# Fitting an antibody to the surface of a BrnT toxin

The site on this bacterial BrnT family toxin posed a mixed chemical problem. Hydrophobic side chains lay among acidic residues and backbone polar groups, so a binder had to cover the greasy parts without stranding charges or hydrogen-bonding groups away from water.

Target sequence: MKFEYDSEKSVSNHNKHGINFHEAQSLWEDPEYIEIPAITSDEPQFLVIGKINGKHWSGVITYRGECIRIISVRRSRKEEIDLYES

Starting antibody Fv: VH: QVQLQQSGPRLVRPSQTLSLTCAISGDSITNPYFDWSWIRQSPSRGLEWLGRTFFFRGWFNDYAVSVKSRITVNPDTSRNQFTLQLNSVTPEDTALYYCARGDFGASKGNGGFAYWGQGTLVTVSS VL: QSALTQPASVSGSPGQSITISCTGTSSDFDDRNRFSWYQQHPDKAPKVLLYKTSKRPSGVSSRFSGSKSGNTASLTISGLQAEDQADYHCSSLGPRNKFVFGGGTKLTVL

Predicted complex (target, then binder):
Amino acid sequence: MKFEYDSEKSVSNHNKHGINFHEAQSLWEDPEYIEIPAITSDEPQFLVIGKINGKHWSGVITYRGECIRIISVRRSRKEEIDLYES
Amino acid sequence: QVQLQQSGPRLVRPSQTLSLTCAISGDSITNPYFDWSWIRQSPSRGLEWLGRTFFFRGWFNDYAVSVKSRITVNPDTSRNQFTLQLNSVTPEDTALYYCARGDFGASKGNGGFAYWGQGTLVTVSS
Amino acid sequence: QSALTQPASVSGSPGQSITISCTGTSSDFDDRNRFSWYQQHPDKAPKVLLYKTSKRPSGVSSRFSGSKSGNTASLTISGLQAEDQADYHCSSLGPRNKFVFGGGTKLTVL
């Protein structure tokens, strides 16, 4: 897998949510991760839900060809956890 | 308790639109744990997933690449049902059509289609 | 279009065990993939036997078991019975939540 992201947003995400976008790439190492579409008005976006070190994280991404662009990552909300665990 | 009841015509002419309806009882089409799929079966291709609709913070659709240019799956929340429309049909679209309920967790490579409609054999012929 | 390969047919005698394979044939299938299995009798809709590779829904006999190794999933039917004569289908989730079915396997009970 290839990843890209805005480095300033990665730093901001770490300060706000406790994870940067390099660390967040571990979401795709969870064999049980799920990807669902997100509501957008422009470029298609997806919500990726998975575990990193026993904790649930949700990432917003888009695709640039085969490259995954990470937009934001935060701790999963209860409904996202419930989808993942169902 | 959950039941899926199909309806629609069994004969469609080439170049026309195939339209089928699946009515849901015992569950809600807006339940975010489930998605609502159309699957067809023919001797030459076996089971073939066509597409789905589901509600999670809004309505979404996913379609198989093979039919993406011709297919629409529409929810109807007031009637608790969803429809298949397949445009520009040819005899190769002749198949037994099913609707089915899938789970997000179970559908993550699990194929958790536990509830199926009764099936509708659609023939595309002149 | 199918990226999952199953044998066209298998057979066995009552009381024996048989195994049906399902192999992912594209780079989209790896050891993280999970499989489901369906039994289909003539003129009936498919019935789920296994999901998440090896889990049985309520009401499915423990004679049906599942496993996988790499990109190959296996359905094992032990204590084969006449009513097990049916078509068997595997499925897996492809990229971006696209479902894929295998070509199906006809099981004959001799």

Numbering was sequential along each chain. Nothing was measured experimentally; every structure and outcome was a computed prediction. Each step was made on the current lead, the best design up to that point.

## CDR-H3 and the target's C-terminus

Step 1 combined heavy-chain Y33F and K108N with light-chain K52T. Compared with the starting design, its predicted binding was judged far better, and it became the current lead.

In CDR-H1, Phe33 kept the tyrosine's packing against target Asp82, Leu83 and Ser86. In CDR-H3, Lys108 had rested on target Glu32 and Ile34, whereas Asn108 only grazed Ser86. Meanwhile, heavy-chain Ala106 settled against target Glu32, and both it and heavy-chain Ser107 gained hydrogen bonds to the target's C-terminal backbone. Light-chain position 52, in CDR-L2, remained peripheral. A better-seated CDR-H3 was a plausible explanation, but no single substitution could be credited.

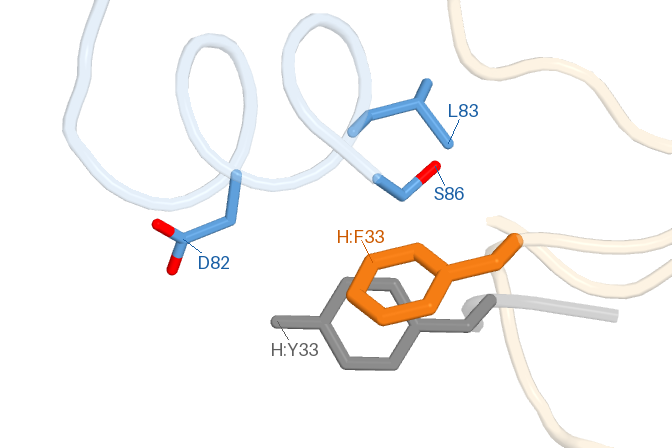
Heavy-chain Y33F, with the old side chain in gray, the new one in orange, and target Asp82, Leu83 and Ser86 in blue. These views use one predicted model apiece and draw its polar contacts as dashes; a bond that most other predictions lack is treated as absent in the text.

Step 2, heavy-chain D103G in CDR-H3, was predicted to make the antibody bind better and was carried forward. Neither residue held a lasting target contact. Heavy-chain Asn108 now packed against target Ser86 and light-chain Ser27 hydrogen-bonded to target Glu66, although hydrogen bonds to the C-terminal backbone were lost. The benefit was presumably indirect: glycine may have relaxed the loop, or removing a negative charge may have suited the acidic target.

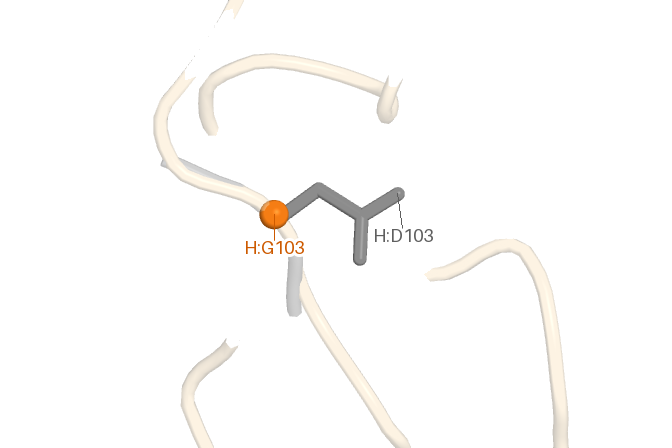
Heavy-chain D103G, with no target residue near enough to draw.

## The target's strands and adjoining loops

Step 3, heavy-chain F60L in CDR-H2, was expected to leave the complex about as strong as before and was not kept. The phenyl ring had spanned target Pro37, Ala38 and Ile39, while the smaller leucine reached only Ile39. New packing of heavy-chain Asp62 against target Pro37 may have compensated.

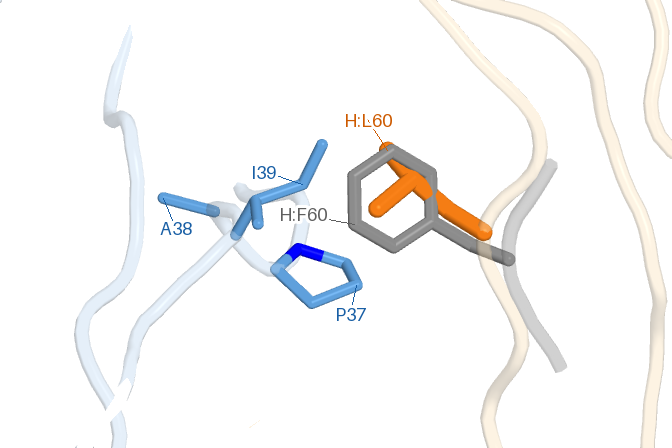
Heavy-chain F60L beside target Pro37, Ala38 and Ile39.

In step 4, the binder bearing light-chain P95R performed like the current lead in the predictions, so proline stayed. At this CDR-L3 position, arginine preserved the packing against target Tyr63 and added a salt bridge to Glu66 and a hydrogen bond to its backbone. Surface salt bridges often barely repay the cost of shedding water and immobilizing a long side chain, which may have applied here.

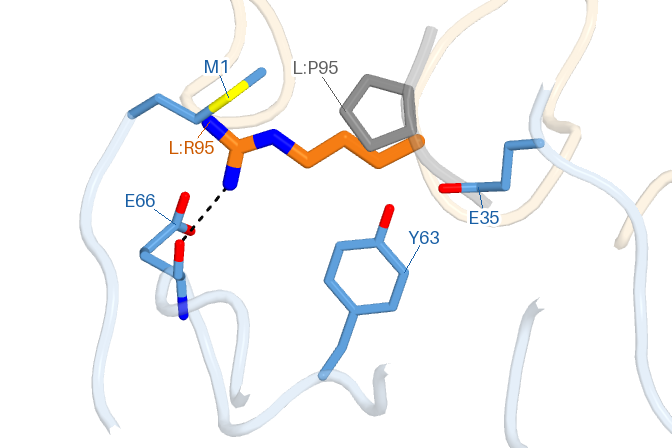
Light-chain P95R with target Met1, Glu35, Tyr63 and Glu66.

## Around target Glu32 and Ser86

Step 5 brought together heavy-chain F33Y and N108F and light-chain T52E. The predicted outcome was a loss of binding, and the set was dropped. Heavy-chain Tyr33 touched target Leu83 and Ser86 but no longer Asp82, and heavy-chain Phe108 gave up the asparagine's contact with Ser86. Light-chain Glu52 placed a negative charge near target Glu32. Repulsion and looser packing were both possible causes.

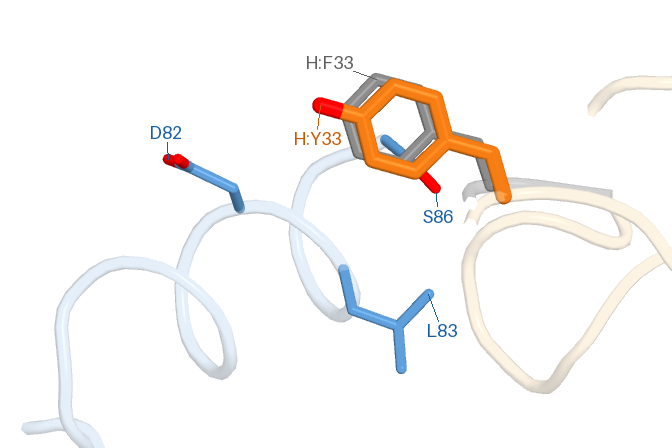
Heavy-chain F33Y with target Asp82, Leu83 and Ser86.

Step 6 set heavy-chain G105P against the current lead. Its modelled binding was judged far worse, and glycine stayed. The glycine backbone had hydrogen-bonded to target Ser86, whereas proline found no stable contact. Neighbouring heavy-chain residues 106 to 108 also lost contacts with target Glu32 or Ser86. Proline lacks an amide hydrogen and restricts backbone angles, so it probably could not support this CDR-H3 conformation.

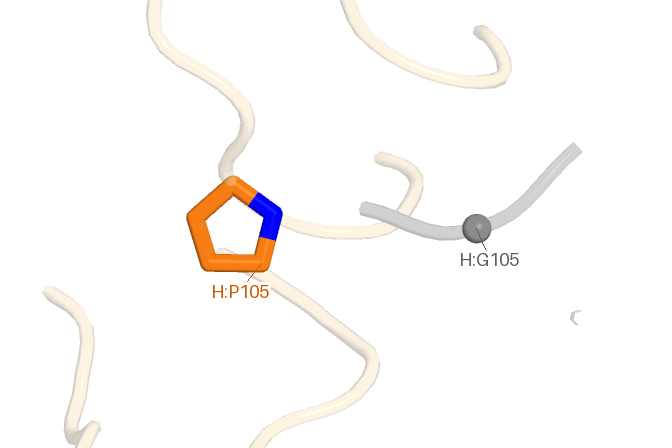
Heavy-chain G105P, with the old binder overlaid on the new pose and no target residue near enough to draw.

Step 7, light-chain R34K in CDR-L1, made the antibody a better predicted binder and entered the current lead. Lysine kept the arginine's hydrogen bond to the backbone of target Tyr33, while packing against that residue passed to light-chain Arg32. The slimmer cation may have given its neighbour room. However, hydrogen bonds to target Glu35 and Glu66 disappeared elsewhere, so the contacts explained the gain only partly.

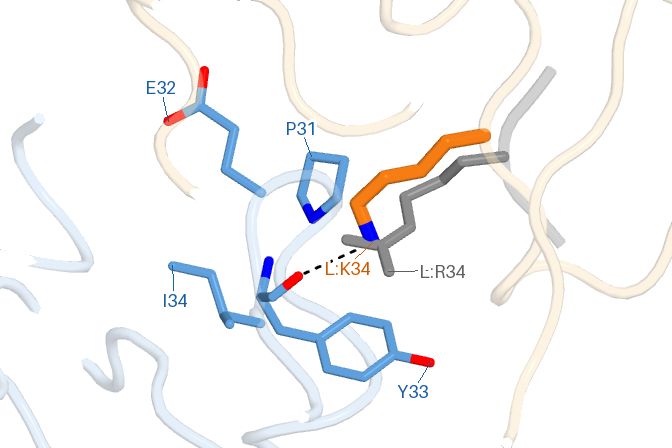
Light-chain R34K beside target Pro31, Glu32, Tyr33 and Ile34.

Step 8, heavy-chain N108R, was expected to weaken the complex and was set aside. Both asparagine and arginine lay against target Ser86, leaving the result unexplained by contacts. Extra positive charge was evidently no automatic advantage, even against an acidic site.

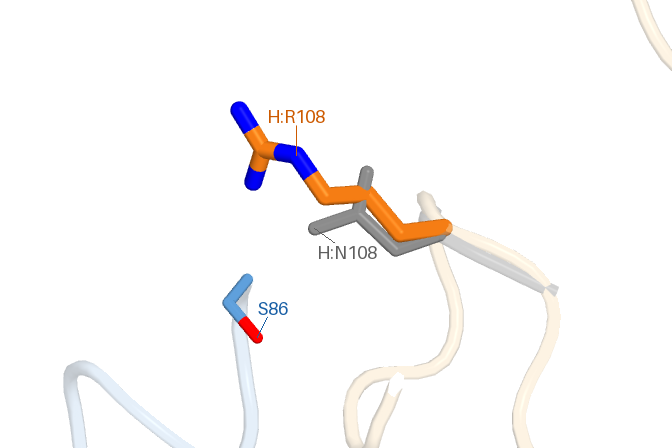
Heavy-chain N108R next to target Ser86.

In step 9, the binder bearing heavy-chain A106S roughly matched the current lead in computed binding, and alanine remained. Serine retained the packing against target Glu32 and the backbone pairing with Ser86. Backbone hydrogen bonds were gained, including one to target Tyr84, while that from heavy-chain Gly105 to Ser86 was lost. Either small side chain seemed acceptable in a segment that bound largely through its main chain.

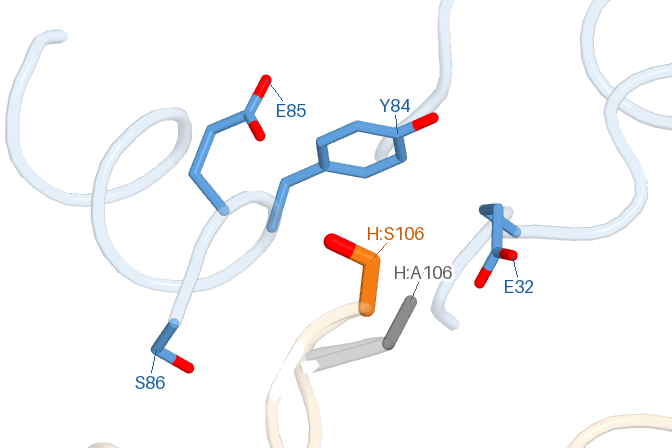
Heavy-chain A106S with target Glu32, Tyr84, Glu85 and Ser86.

## The hydrophobic patches and their acidic rims

Step 10 combined heavy-chain F60M and S107R with light-chain R32K. The outcome was a loss of predicted binding, and none was retained. Heavy-chain Met60 still covered target Pro37 to Ile39, and heavy-chain Arg107 kept the backbone bond to Ser86. In CDR-L1, Lys32 held on to target Met1 and Trp28 but traded packing against Tyr33 for a salt bridge with Glu29. Arginine's flat guanidinium group may have suited that aromatic patch better, though the substitution was not tested alone.

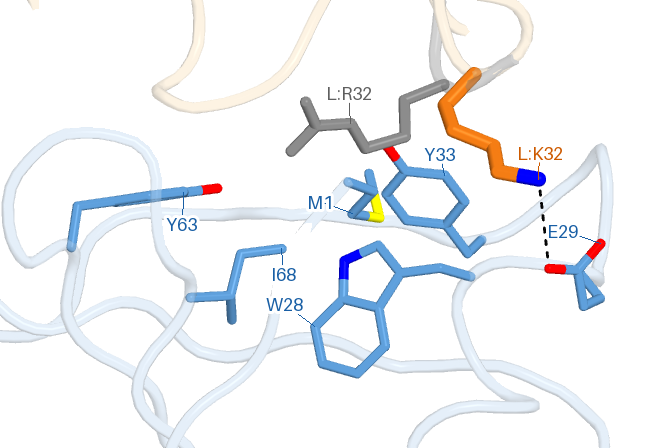
Light-chain R32K among target Met1, Trp28, Glu29, Tyr33, Tyr63 and Ile68.

In step 11, a variant with heavy-chain R52Y and G105L and light-chain P95Y was compared with the current lead. Its predicted binding was judged far worse, and it was discarded. Both tyrosines replaced marginal contacts and made no steady ones. Heavy-chain Leu105 lost the bond to target Ser86 and merely brushed Glu35 and Ile36, while adjacent Phe104 came away from target Ile36 and Leu83. Given step 6, losing the glycine was the likeliest cause, although it was not isolated here.

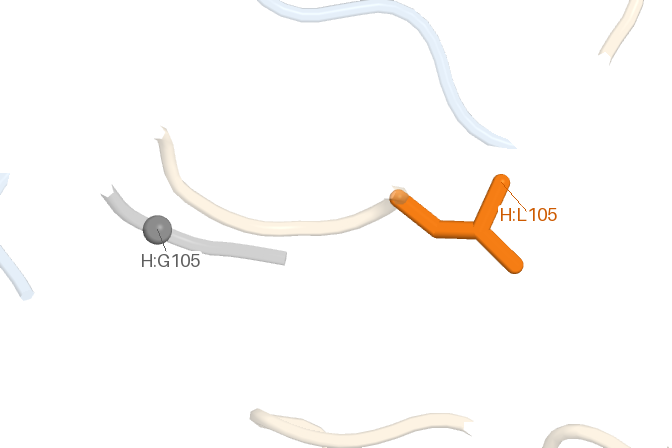
Heavy-chain G105L, with the old binder overlaid on the new pose and no target residue within drawing range.

Step 12, heavy-chain R57L and A106S with light-chain K55N, made little difference to modelled binding and was not adopted. In CDR-H2, Leu57 gave up the arginine's salt bridges to target Glu79 and Glu80, while heavy-chain Phe56 gained packing against Glu80. In CDR-L2, Asn55 replaced a salt bridge to target Glu32 with a hydrogen bond. These ion pairs apparently contributed little, or the accompanying changes offset their loss.

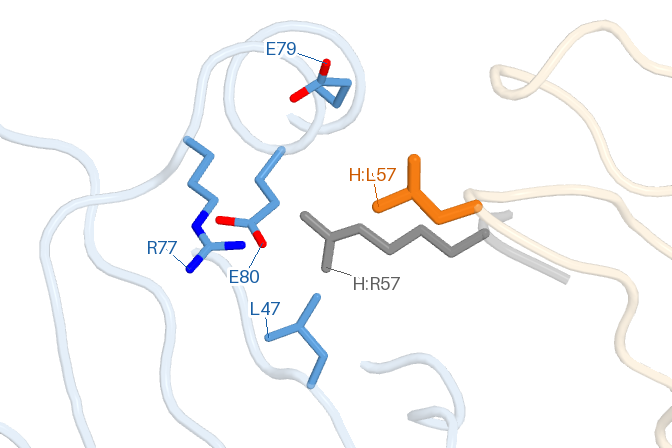
Heavy-chain R57L with target Leu47, Arg77, Glu79 and Glu80.

Step 13, heavy-chain P32L in CDR-H1, was expected to weaken the complex, so proline was kept. Proline had only skimmed target Leu83, whereas leucine packed against both Glu79 and Leu83. However, heavy-chain Arg57 lost its packing against Glu79, and light-chain Arg32 left target Trp28. The added bulk, or the loss of proline's rigidity, may have disturbed the wider fit.

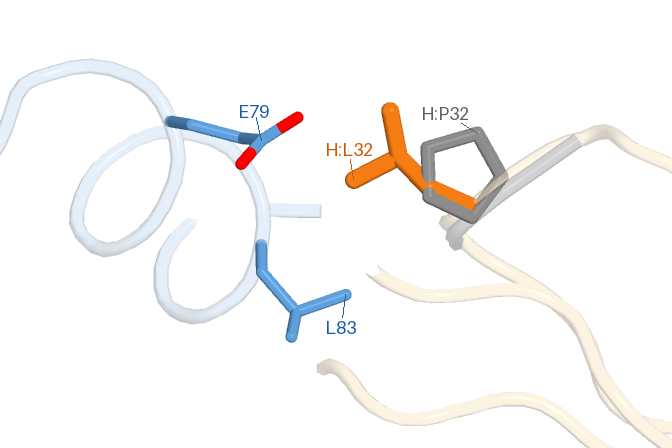
Heavy-chain P32L beside target Glu79 and Leu83.

In step 14, the binder bearing heavy-chain G105Y fell far short of the current lead in predicted binding and was dropped. Tyrosine made only glancing contact with target Ile34, Glu35 and Leu83, and the backbone bond to Ser86 vanished. Heavy-chain Phe104, Ala106 and Asn108 all lost packing. As proline and leucine had also accompanied large losses, the loop probably needed glycine's small size or backbone freedom.

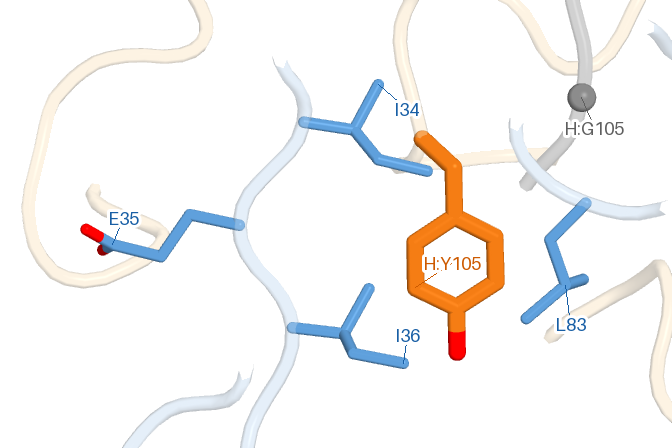
Heavy-chain G105Y near target Ile34, Glu35, Ile36 and Leu83, with the old binder overlaid on the new pose.

## CDR-H2 and CDR-L3 along the strands

Step 15 applied heavy-chain F60L to a current lead that now included light-chain Lys34. The predicted outcome was a loss of binding, and phenylalanine stayed. As in step 3, leucine kept target Ile39 but released Pro37 and Ala38. This time heavy-chain Asp62 gained no contact, which might have accounted for the different result.

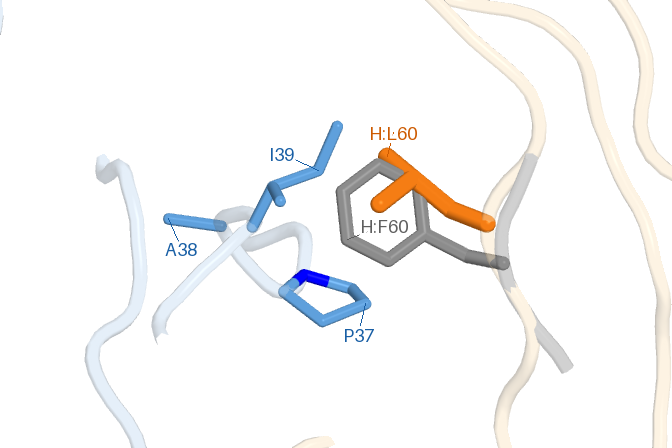
Heavy-chain F60L with target Pro37, Ala38 and Ile39.

Step 16 compared light-chain R96G with the current lead. Its computed binding was judged worse, and it was not kept. This CDR-L3 arginine had packed against target Phe46 and Tyr63, hydrogen-bonded to the Gly65 backbone and formed a salt bridge with Glu66. Glycine preserved only the main-chain bond to target Glu35. New hydrogen bonds from light-chain Asn97 to Glu35 apparently could not replace a side chain that supplied both packing and charge.

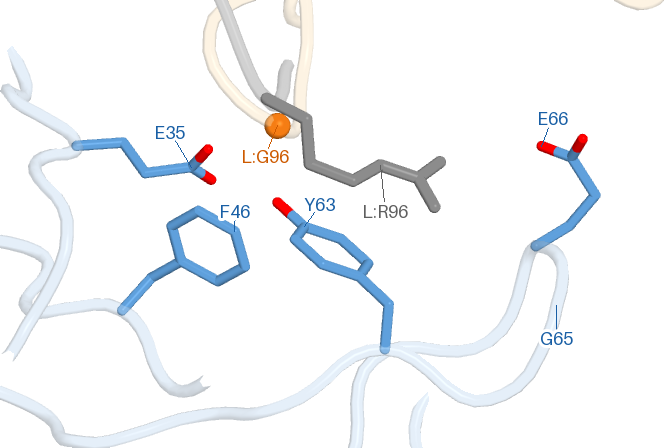
Light-chain R96G with target Glu35, Phe46, Tyr63, Gly65 and Glu66.

## The interface as a whole

The best design was the lead from step 7, whose predicted binding was far better than that of the start. It carried heavy-chain Y33F, D103G and K108N, and light-chain R34K and K52T.

Final antibody Fv: VH: QVQLQQSGPRLVRPSQTLSLTCAISGDSITNPFFDWSWIRQSPSRGLEWLGRTFFFRGWFNDYAVSVKSRITVNPDTSRNQFTLQLNSVTPEDTALYYCARGGFGASNGNGGFAYWGQGTLVTVSS VL: QSALTQPASVSGSPGQSITISCTGTSSDFDDRNKFSWYQQHPDKAPKVLLYTTSKRPSGVSSRFSGSKSGNTASLTISGLQAEDQADYHCSSLGPRNKFVFGGGTKLTVL

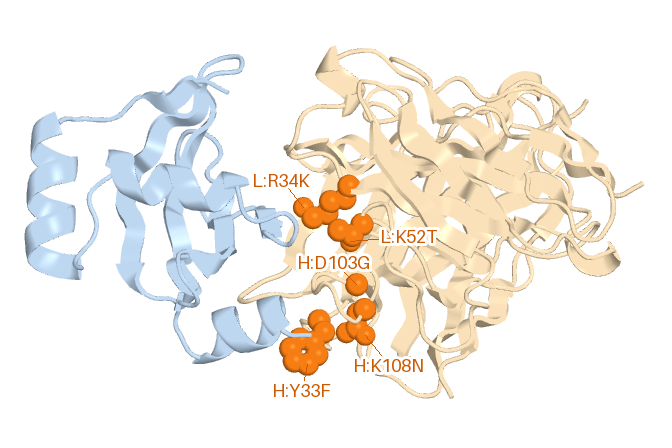
The final complex, with the target in pale blue, the binder in pale orange and side chains differing from the start as orange spheres.

The predictions favored aromatic cover for the target's hydrophobic surface: heavy-chain Phe33, Phe56 and Phe104 around target Leu83 and Ile36, and heavy-chain Phe54 and Phe60 around Pro37. In CDR-H3, they favored glycine at 103 and especially at 105, a small residue at 106 and asparagine over arginine at 108, with the loop's backbone hydrogen-bonded to target Ser86. On the light chain, they preferred lysine at 34 and arginine at 96, while Arg32 in the best design also lay against target aromatics.

The models argued against replacing heavy-chain Gly105, putting leucine at heavy-chain 32 or 60, or removing the light-chain Arg96 side chain. Less certainly, they disfavored an acidic residue near target Glu32. Salt bridges alone were a poor guide to predicted binding; the favored designs kept CDR-H3 closely seated and the surrounding packing intact.